A lone tryptophan, set in a helix just beyond a short loop, is the most distinctive residue at this site on an ArsR/SmtB family transcription factor from Minwuia. The binder was an antibody Fv, with its heavy chain (HC) and light chain (LC) each numbered sequentially. All structures and binding effects here were computed, so read them as predictions rather than measurements.

Target: MTAAEAFAALGHESRLAILQFLVECGPEGADASTMSAELSIPWTTLSHHLDHLKRTGLVRAAREGRRLVHTAEFAAVQRLSTFLLRNCCSRQTQTPSQRSEDHGPTPARAHRR

Starting design: VH: QVQLVQSGAEVKKPGSSVKVSCKASGGEFIFNQISWVRQAPGQGLEWMGSIALRIGNTNYAQKFQGRVTITADESTSTAYMELSSLRSEDTAVYYCARNRFARFDHWGQGTLVTVSS VL: DIQMTQSPSSVSASVGDRVTITCRASQGDPYVFNWYQQKPGKAPKLLIYAADKLQSGVPSRFSGSGSGTDFTLTISSLQPEDFATYYCQQLGYIVTFGQGTKVEIK

The predicted pose of the binder on its target:
């Protein structure tokens, strides 16, 4: 799964709402009937969105008795957030440590990170 | 605690419209689904429609399609139900109810709408 | 539209009796199934959600069971305060209530 594919899956208002709902549910998750009822999404439409989210790895399903319970893959969601923020502000860390012509013993003024 | 407070009773003439409000307090309004349910005197509960505030979806019972409009104003935490082309059969108590976690866990106090000539 | 058939329409019972109310949906699609109590002049009150889960604050003499299209509400030992009308609900993106069952104390 690429980051681009995951973000494309979330570029739909219903799929974004489904993911946010499942994040809110936490590890207990929800079955499709609960999501259909609360999000006001018809069953067949919801089923297609869940399949899409599962293919990207953002949502996982597991059988609990007769119920198919969906959960958000928190690690996958976390990776997308981290991907967007990777190297935040790194190009704004140019702080001169001292004069650029420093010749003597000078504290290491290397820019870093 | 979540509370739903509805507007007061109304008396209407046939052919007119009514707009009932439902103000929510407590909890986050955007995560609510608000449903409207009516009950004619001596009758059972009848779902009219709902609005899912997270994504703005509205759904209406087939019987009311074309006559009911459900809206919400997030800034005032208020949902509205407007029923047009009123008839005497529309005399009922109108309830709003919050649907969260797939159950109507909180209900408004009800609004009596009387349609009479 | 989904049809909900609730039975019986009314029941007359004594304090301490076991009361059973049934509800049948015309479709067993992936809808959530709930039960409500309503006393005269009051808004409905949630009793049971997701077929068999007891709402907070509801006495344990109430229980729910069923799956698919057939559901049951049971009051194990009827109390005087249980005089009310009971409604089943099938909840999805559309919502349907049963016609109600009036429980009367003998």
């Amino acid at each position: 799964m690429t980051a681009a594919e995951a973000f494309a899956a979330l570029g739909h208002e219903s799929r974004l709402a489904i993911l946010q709902f499942l994040v809110e549910c936490g590890p207990e998750g929800a079955d499709a009937s609960t999501m259909s009822a609360e999000l006001s999404i018809p069953w067949t439409t919801l089923s297609h969105h869940l399949d899409h989210l599962k293919r990207t790895g953002l949502v996982r399903a597991a059988r609990e008795g007769r119920r198919l319970v969906h959960t958000a893959e928190f690690a996958a969601v976390q990776r997308l957030s981290t991907f967007l923020l990777r190297n935040c502000c790194s190009r704004q860390t140019q702080t001169p440590s001292q004069r650029s012509e420093d010749h003597g013993p000078t504290p290491a003024r290397a820019h870093r990170r | 605690q979540v509370q739903l407070v509805q507007s007061g009773a109304e008396v209407k003439k046939p052919g007119s419209s009514v707009k009932v409000s439902c103000k929510a307090s407590g909890g986050e309004f955007i995560f609510n689904q608000i449903s409207w349910v009516r009950q004619a005197p001596g009758q059972g509960l009848e779902w009219m429609g709902s609005i899912a505030l997270r994504i703005g979806n509205t759904n209406y019972a087939q019987k009311f399609q074309g006559r009911v409009t459900i809206t919400a104003d997030e800034s005032t935490s208020t949902a509205y139900m407007e029923l047009s082309s009123l008839r005497s059969e529309d005399t009922a108590v109108y309830y709003c109810a919050r649907n969260r976690f797939a159950r109507f866990d909180h209900w408004g106090q009800g609004t009596l709408v009387t349609v009479s000539s | 539209d989904i049809q909900m058939t609730q039975s019986p329409s009314s029941v007359s019972a004594s304090v301490g009796d076991r009361v059973t109310i049934t509800c049948r949906a015309s479709q067993g699609d992936p809808y959530v199934f709930n039960w409500y109590q309503q006393k005269p002049g009051k808004a409905p009150k949630l009793l049971i959600y997701a077929a068999d889960k007891l709402q907070s604050g509801v006495p344990s003499r109430f229980s729910g069971s069923g799956s698919g299209t057939d559901f049951t509400l049971t009051i194990s030992s009827l109390q005087p305060e249980d005089f009310a009308t009971y409604y089943c609900q099938q909840l999805g993106y559309i919502v349907t209530f049963g016609q109600g069952t009036k429980v009367e104390i003998k």

## Mutant 1: LC Y31L and G92Y

This pair of replacements, in CDR-L1 and CDR-L3, ranked lower than the start. Neither design settled into a reliable pose, so no contacts could explain the drop, and the start was kept.

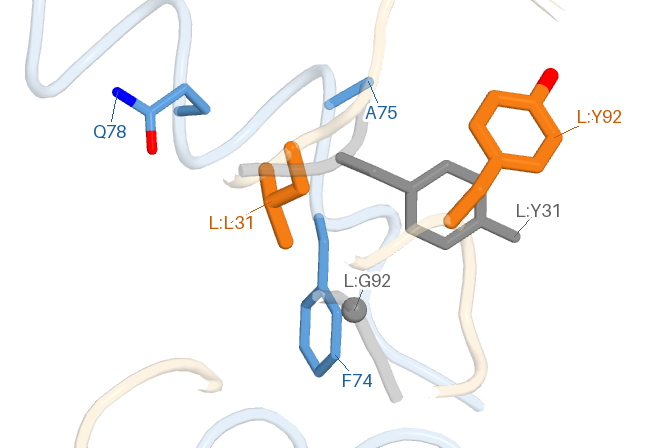
LC Y31L and G92Y near target Phe74, Ala75 and Gln78, with the old binder overlaid on the new pose, old side chains gray, new ones orange and target residues blue. Throughout, dashed lines are the polar contacts of just the one model drawn; the discussion ignores those that don't recur across predictions.

## Mutant 2: HC R100L

HC R100L, in CDR-H3, also ranked lower. It exchanged a positive charge for a hydrophobic side chain, but with the pose still uncertain, the cause was unclear.

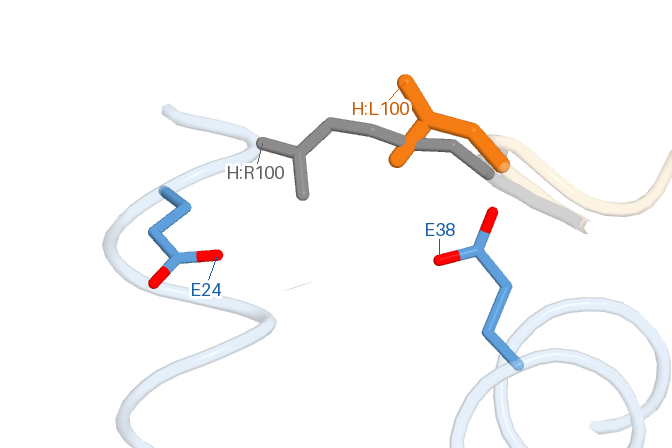
HC R100L with target Glu24 and Glu38.

## Mutant 3: LC P30R

LC P30R, in CDR-L1, was predicted to stabilize the complex and became the best design so far. A credible pose emerged, with LC Arg30 lying against target Trp43. Arginine's flat, charged tip suits an aromatic ring, and removing proline may also have freed the loop.

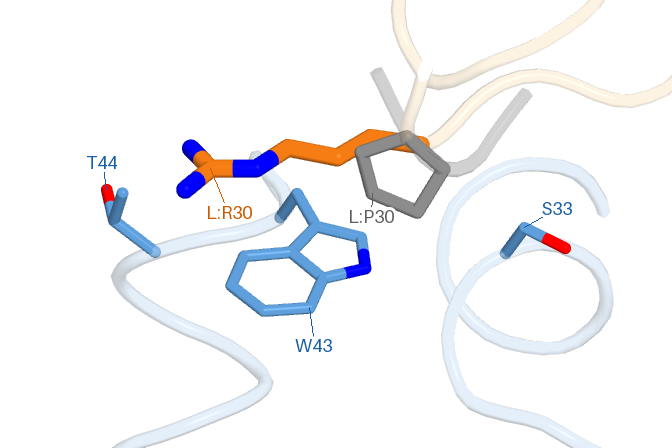
LC P30R with target Ser33, Trp43 and Thr44.

## Mutant 4: LC L91F

With LC L91F, in CDR-L3, the design ranked lower than mutant 3. Both side chains rested on target Ala37, so the larger ring found no new partner and perhaps fitted less comfortably against that helix.

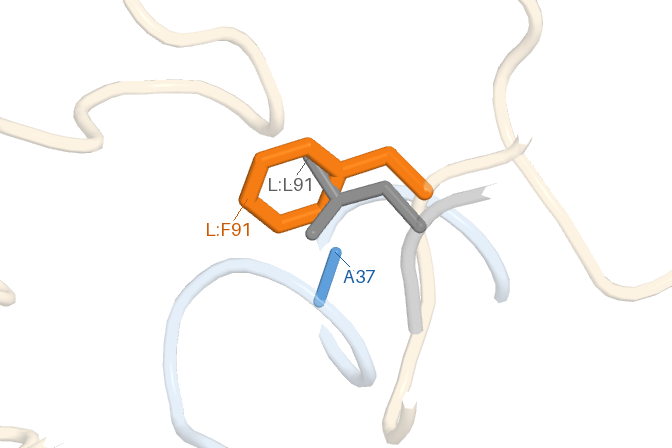
LC L91F with target Ala37.

## Mutant 5: HC F101L and A102L

Two leucines in CDR-H3, HC F101L and A102L, were predicted to destabilize the complex. Both original residues had hydrogen-bonded to target Glu38 through their backbones, and HC Ala102 had also touched target Thr34. The mutant lacked a dependable pose, and neither replacement could be blamed alone.

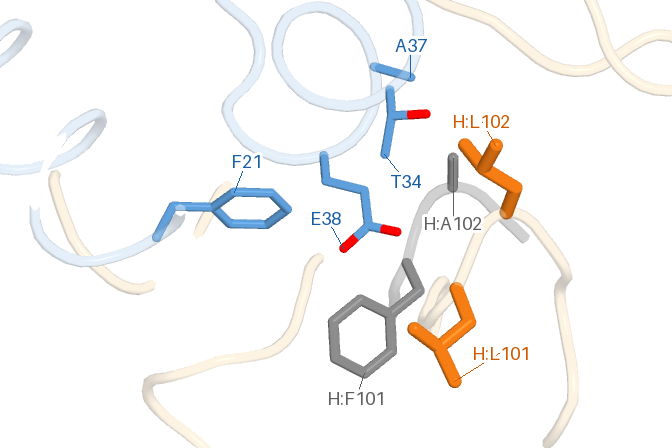
HC F101L and A102L with target Phe21, Thr34, Ala37 and Glu38.

## Mutant 6: LC Y93L

LC Y93L, in CDR-L3, left the ranking essentially unchanged and was not kept. Leucine covered the target's Ser40, Ile41 and Pro42 loop as tyrosine had, suggesting that the ring was dispensable. Elsewhere, HC Ala52 met target Leu39, while HC Asn99 lost its hydrogen bond to the target's Ala37 backbone.

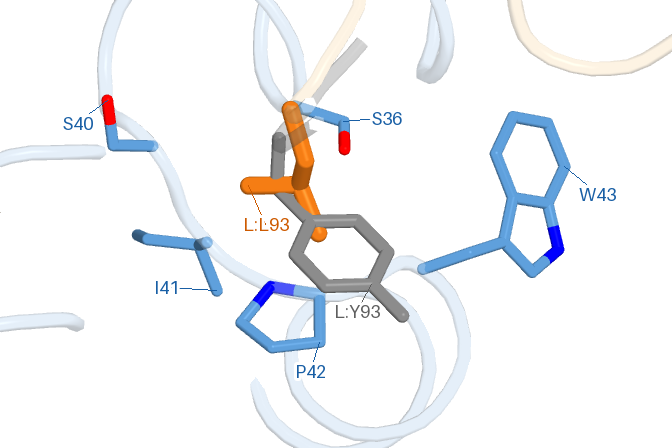
LC Y93L with target Ser40, Ile41 and Pro42.

## Mutant 7: HC R100G and F101Y

Combining HC R100G and F101Y gave roughly the same rank, so mutant 3 stayed. HC Gly100 only grazed target Glu38, as the arginine had. HC Tyr101 kept the backbone bond to Glu38 and, along with HC Arg54, gained contact with target Phe21. HC Asn59 took over from HC Gln33 in bonding to target Ser40. Gains and losses may have canceled out.

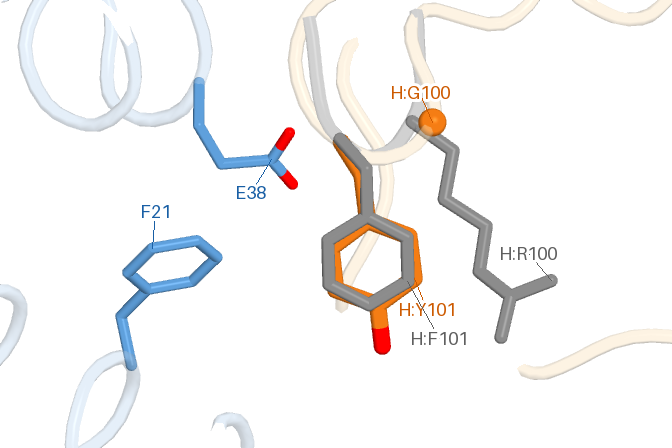
HC R100G and F101Y with target Phe21 and Glu38.

## Mutant 8: HC F101S

HC F101S ranked about level with the best design so far and was set aside. Serine preserved the hydrogen bond to target Glu38, which came from the binder's backbone and apparently needed no ring to support it.

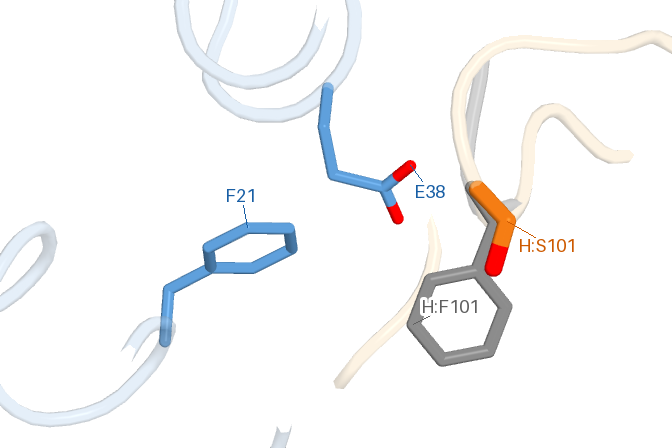
HC F101S with target Phe21 and Glu38.

## Mutant 9: HC I55E

A lower rank followed HC I55E, in CDR-H2. Isoleucine had brushed target Glu13, Ser14, Ala17 and Leu39. Glutamate packed against Ala17, but HC Asn57 lost its hydrogen bond to the target's Ser40 backbone. A negative charge probably suited this partly hydrophobic, partly acidic patch poorly.

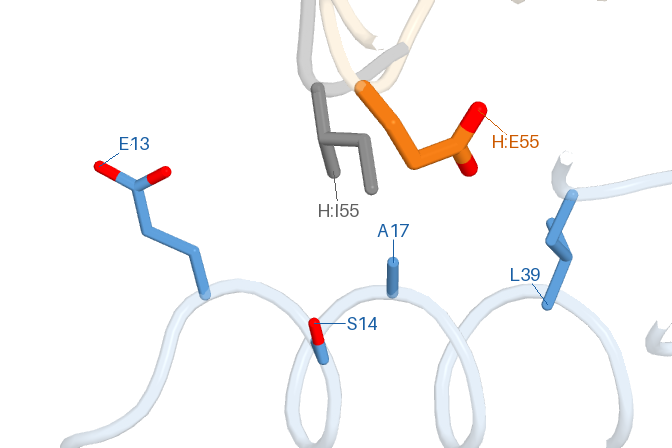
HC I55E with target Glu13, Ser14, Ala17 and Leu39.

## Mutant 10: HC N99Y

HC N99Y, in CDR-H3, was predicted to destabilize the complex severely. Asparagine had hydrogen-bonded to the target's Ala37 backbone, while tyrosine left no reliable pose. Mutant 6 had lost that bond without penalty, so the ring's bulk was the likelier problem.

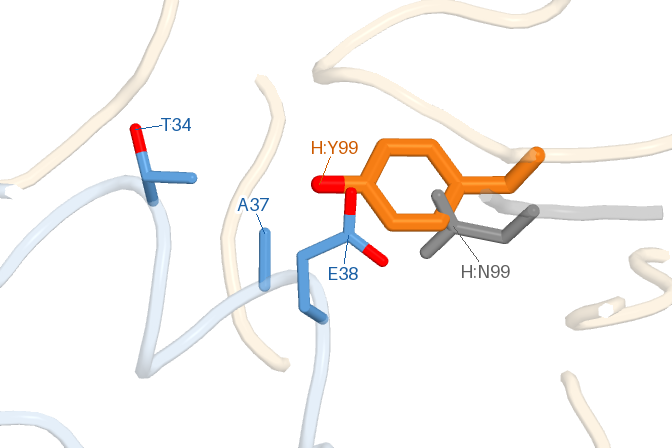
HC N99Y with target Thr34, Ala37 and Glu38.

## Mutant 11: LC R30I

The design ranked far lower with LC R30I. Arginine had leaned on target Trp43, and with isoleucine the whole pose became uncertain again. Since neither proline nor isoleucine supported a clear pose, the benefit probably came from arginine's reach and charge, beyond simply removing proline.

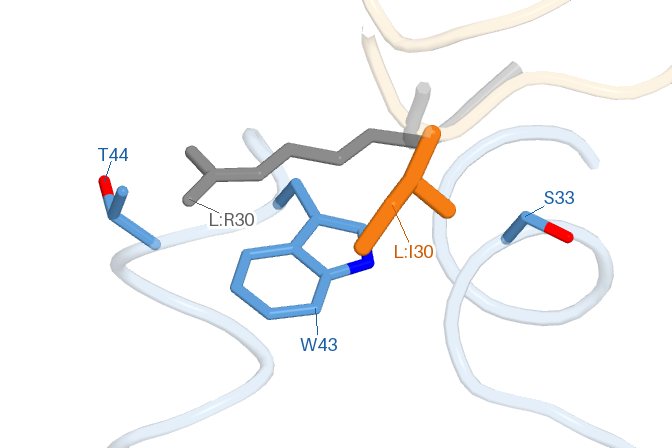
LC R30I overlaid on the earlier design's pose, with target Ser33, Trp43 and Thr44.

## Mutant 12: HC A102K

HC A102K ranked lower than the best design so far. Lysine retained alanine's contacts with target Thr34 and Glu38 but brought a positive charge near target Arg67, a plausible source of repulsion. HC Ala52 and Asn57 gained contacts with target Leu39, while the HC Asn99 bond and LC Val32's packing against target Ser33 disappeared.

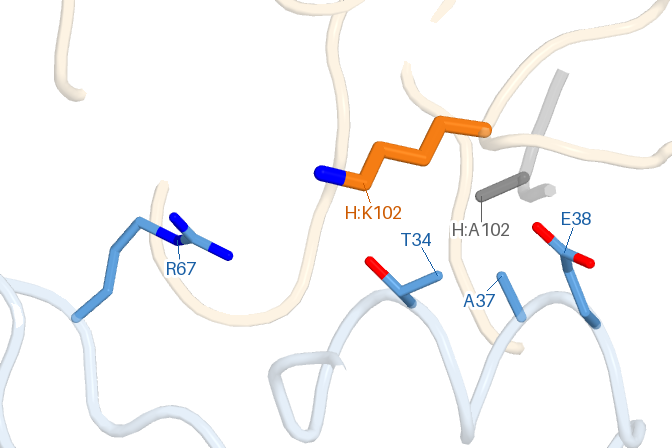
HC A102K with target Thr34, Glu38 and Arg67.

## Mutant 13: HC Q33A

HC Q33A, in CDR-H1, ranked higher and replaced mutant 3 as the best design so far. Glutamine had hydrogen-bonded to target Ser40 and the Ala37 backbone, whereas alanine simply sat against target Glu38. The HC Asn99 bond went too, but HC Ala52 packed against target Leu39 and HC Asn57 bonded to its backbone. The smaller side chain may have allowed a closer fit, although those Leu39 contacts alone had not rescued mutant 12.

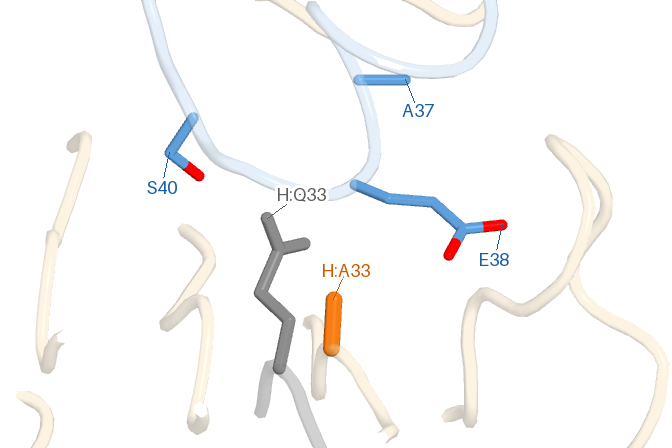
HC Q33A with target Ala37, Glu38 and Ser40.

## Mutant 14: HC I30R and A102G

Together, HC I30R and A102G were predicted to stabilize the complex further, and both were carried forward. HC position 30, in CDR-H1, had no lasting target contact before or after. HC Gly102 gave up alanine's packing and backbone bond, only skimming target Thr34 and Glu38.

Meanwhile, HC Arg100 formed salt bridges with target Glu24 and Glu38, and HC Phe101 reached target Phe21. HC Phe31 and Ile55 eased off target Glu24 and Ala17, respectively. Glycine may have let CDR-H3 resettle, but neither replacement was tested alone.

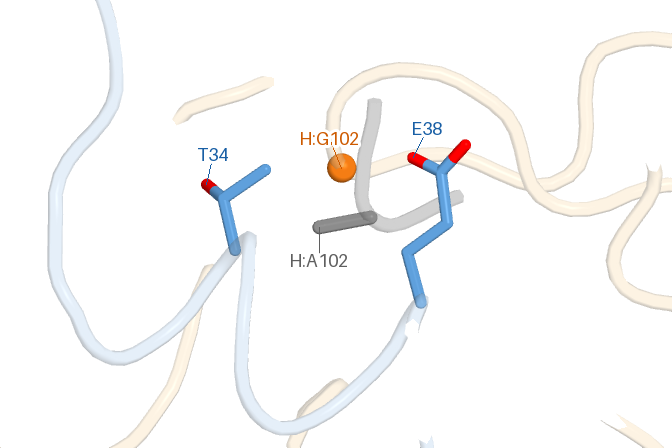
HC A102G with target Thr34 and Glu38.

## Mutant 15: HC F31I and N32Y

The CDR-H1 pair HC F31I and N32Y ranked higher than mutant 14 and was kept. Like the phenylalanine, HC Ile31 made only glancing contact with target Glu24 and Glu38, and neither residue at HC position 32 engaged the target steadily. The one new feature, LC Lys53 near target Arg67, put like charges together, so the contacts did not explain the gain.

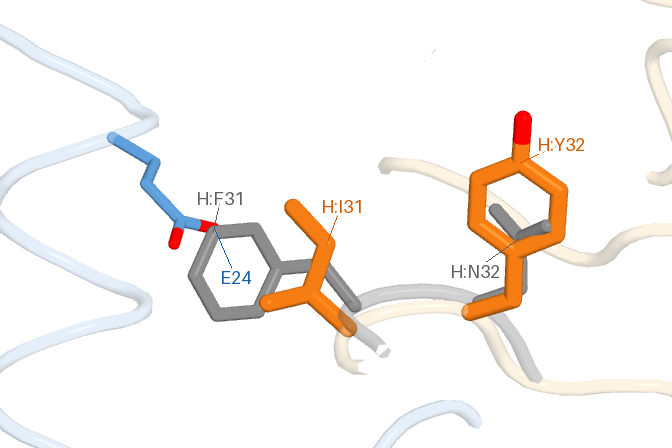
HC F31I and N32Y with target Glu24.

## What this target wants

Mutant 15 was the best overall, ranking far higher than the start with a confidently predicted interface. It carried LC P30R and HC I30R, F31I, N32Y, Q33A and A102G.

Final design: VH: QVQLVQSGAEVKKPGSSVKVSCKASGGEFRIYAISWVRQAPGQGLEWMGSIALRIGNTNYAQKFQGRVTITADESTSTAYMELSSLRSEDTAVYYCARNRFGRFDHWGQGTLVTVSS VL: DIQMTQSPSSVSASVGDRVTITCRASQGDRYVFNWYQQKPGKAPKLLIYAADKLQSGVPSRFSGSGSGTDFTLTISSLQPEDFATYYCQQLGYIVTFGQGTKVEIK

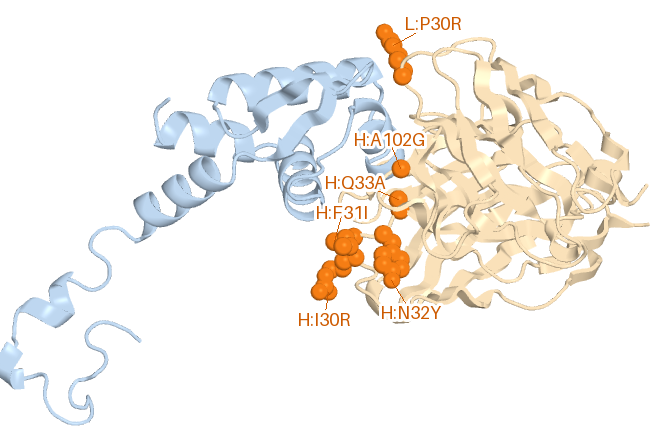
The final complex, with the target pale blue, the binder pale orange and side chains that differ from the start as orange spheres.

The predictions favored arginine at LC position 30, against target Trp43, most clearly. In the final model, HC Arg54 and Arg100 also supplied positive charge to target Glu24, with Arg100 reaching Glu38 as well. HC Phe101 covered target Phe21, Glu24 and Cys25 and bonded to Glu38 through its backbone, though serine had served equally well earlier.

Small residues suited the area around target Glu38 and Leu39: alanine at HC positions 33 and 52 and, less certainly, glycine at HC 102. HC Asn57 provided hydrogen bonds to the target's Leu39 and Ser40 backbone. Hydrophobic packing came from HC Ile55 on target Glu13 and Ile41, LC Val32 on Ser33 and Thr34, LC Leu91 on Ala37, and tyrosine or leucine at LC 93 on the Ser40 to Pro42 loop.

The predictions argued against isoleucine or proline at LC 30, bulky rings at HC 99 and LC 91 beside target Ala37, glutamate at HC 55, and lysine at HC 102 near target Arg67.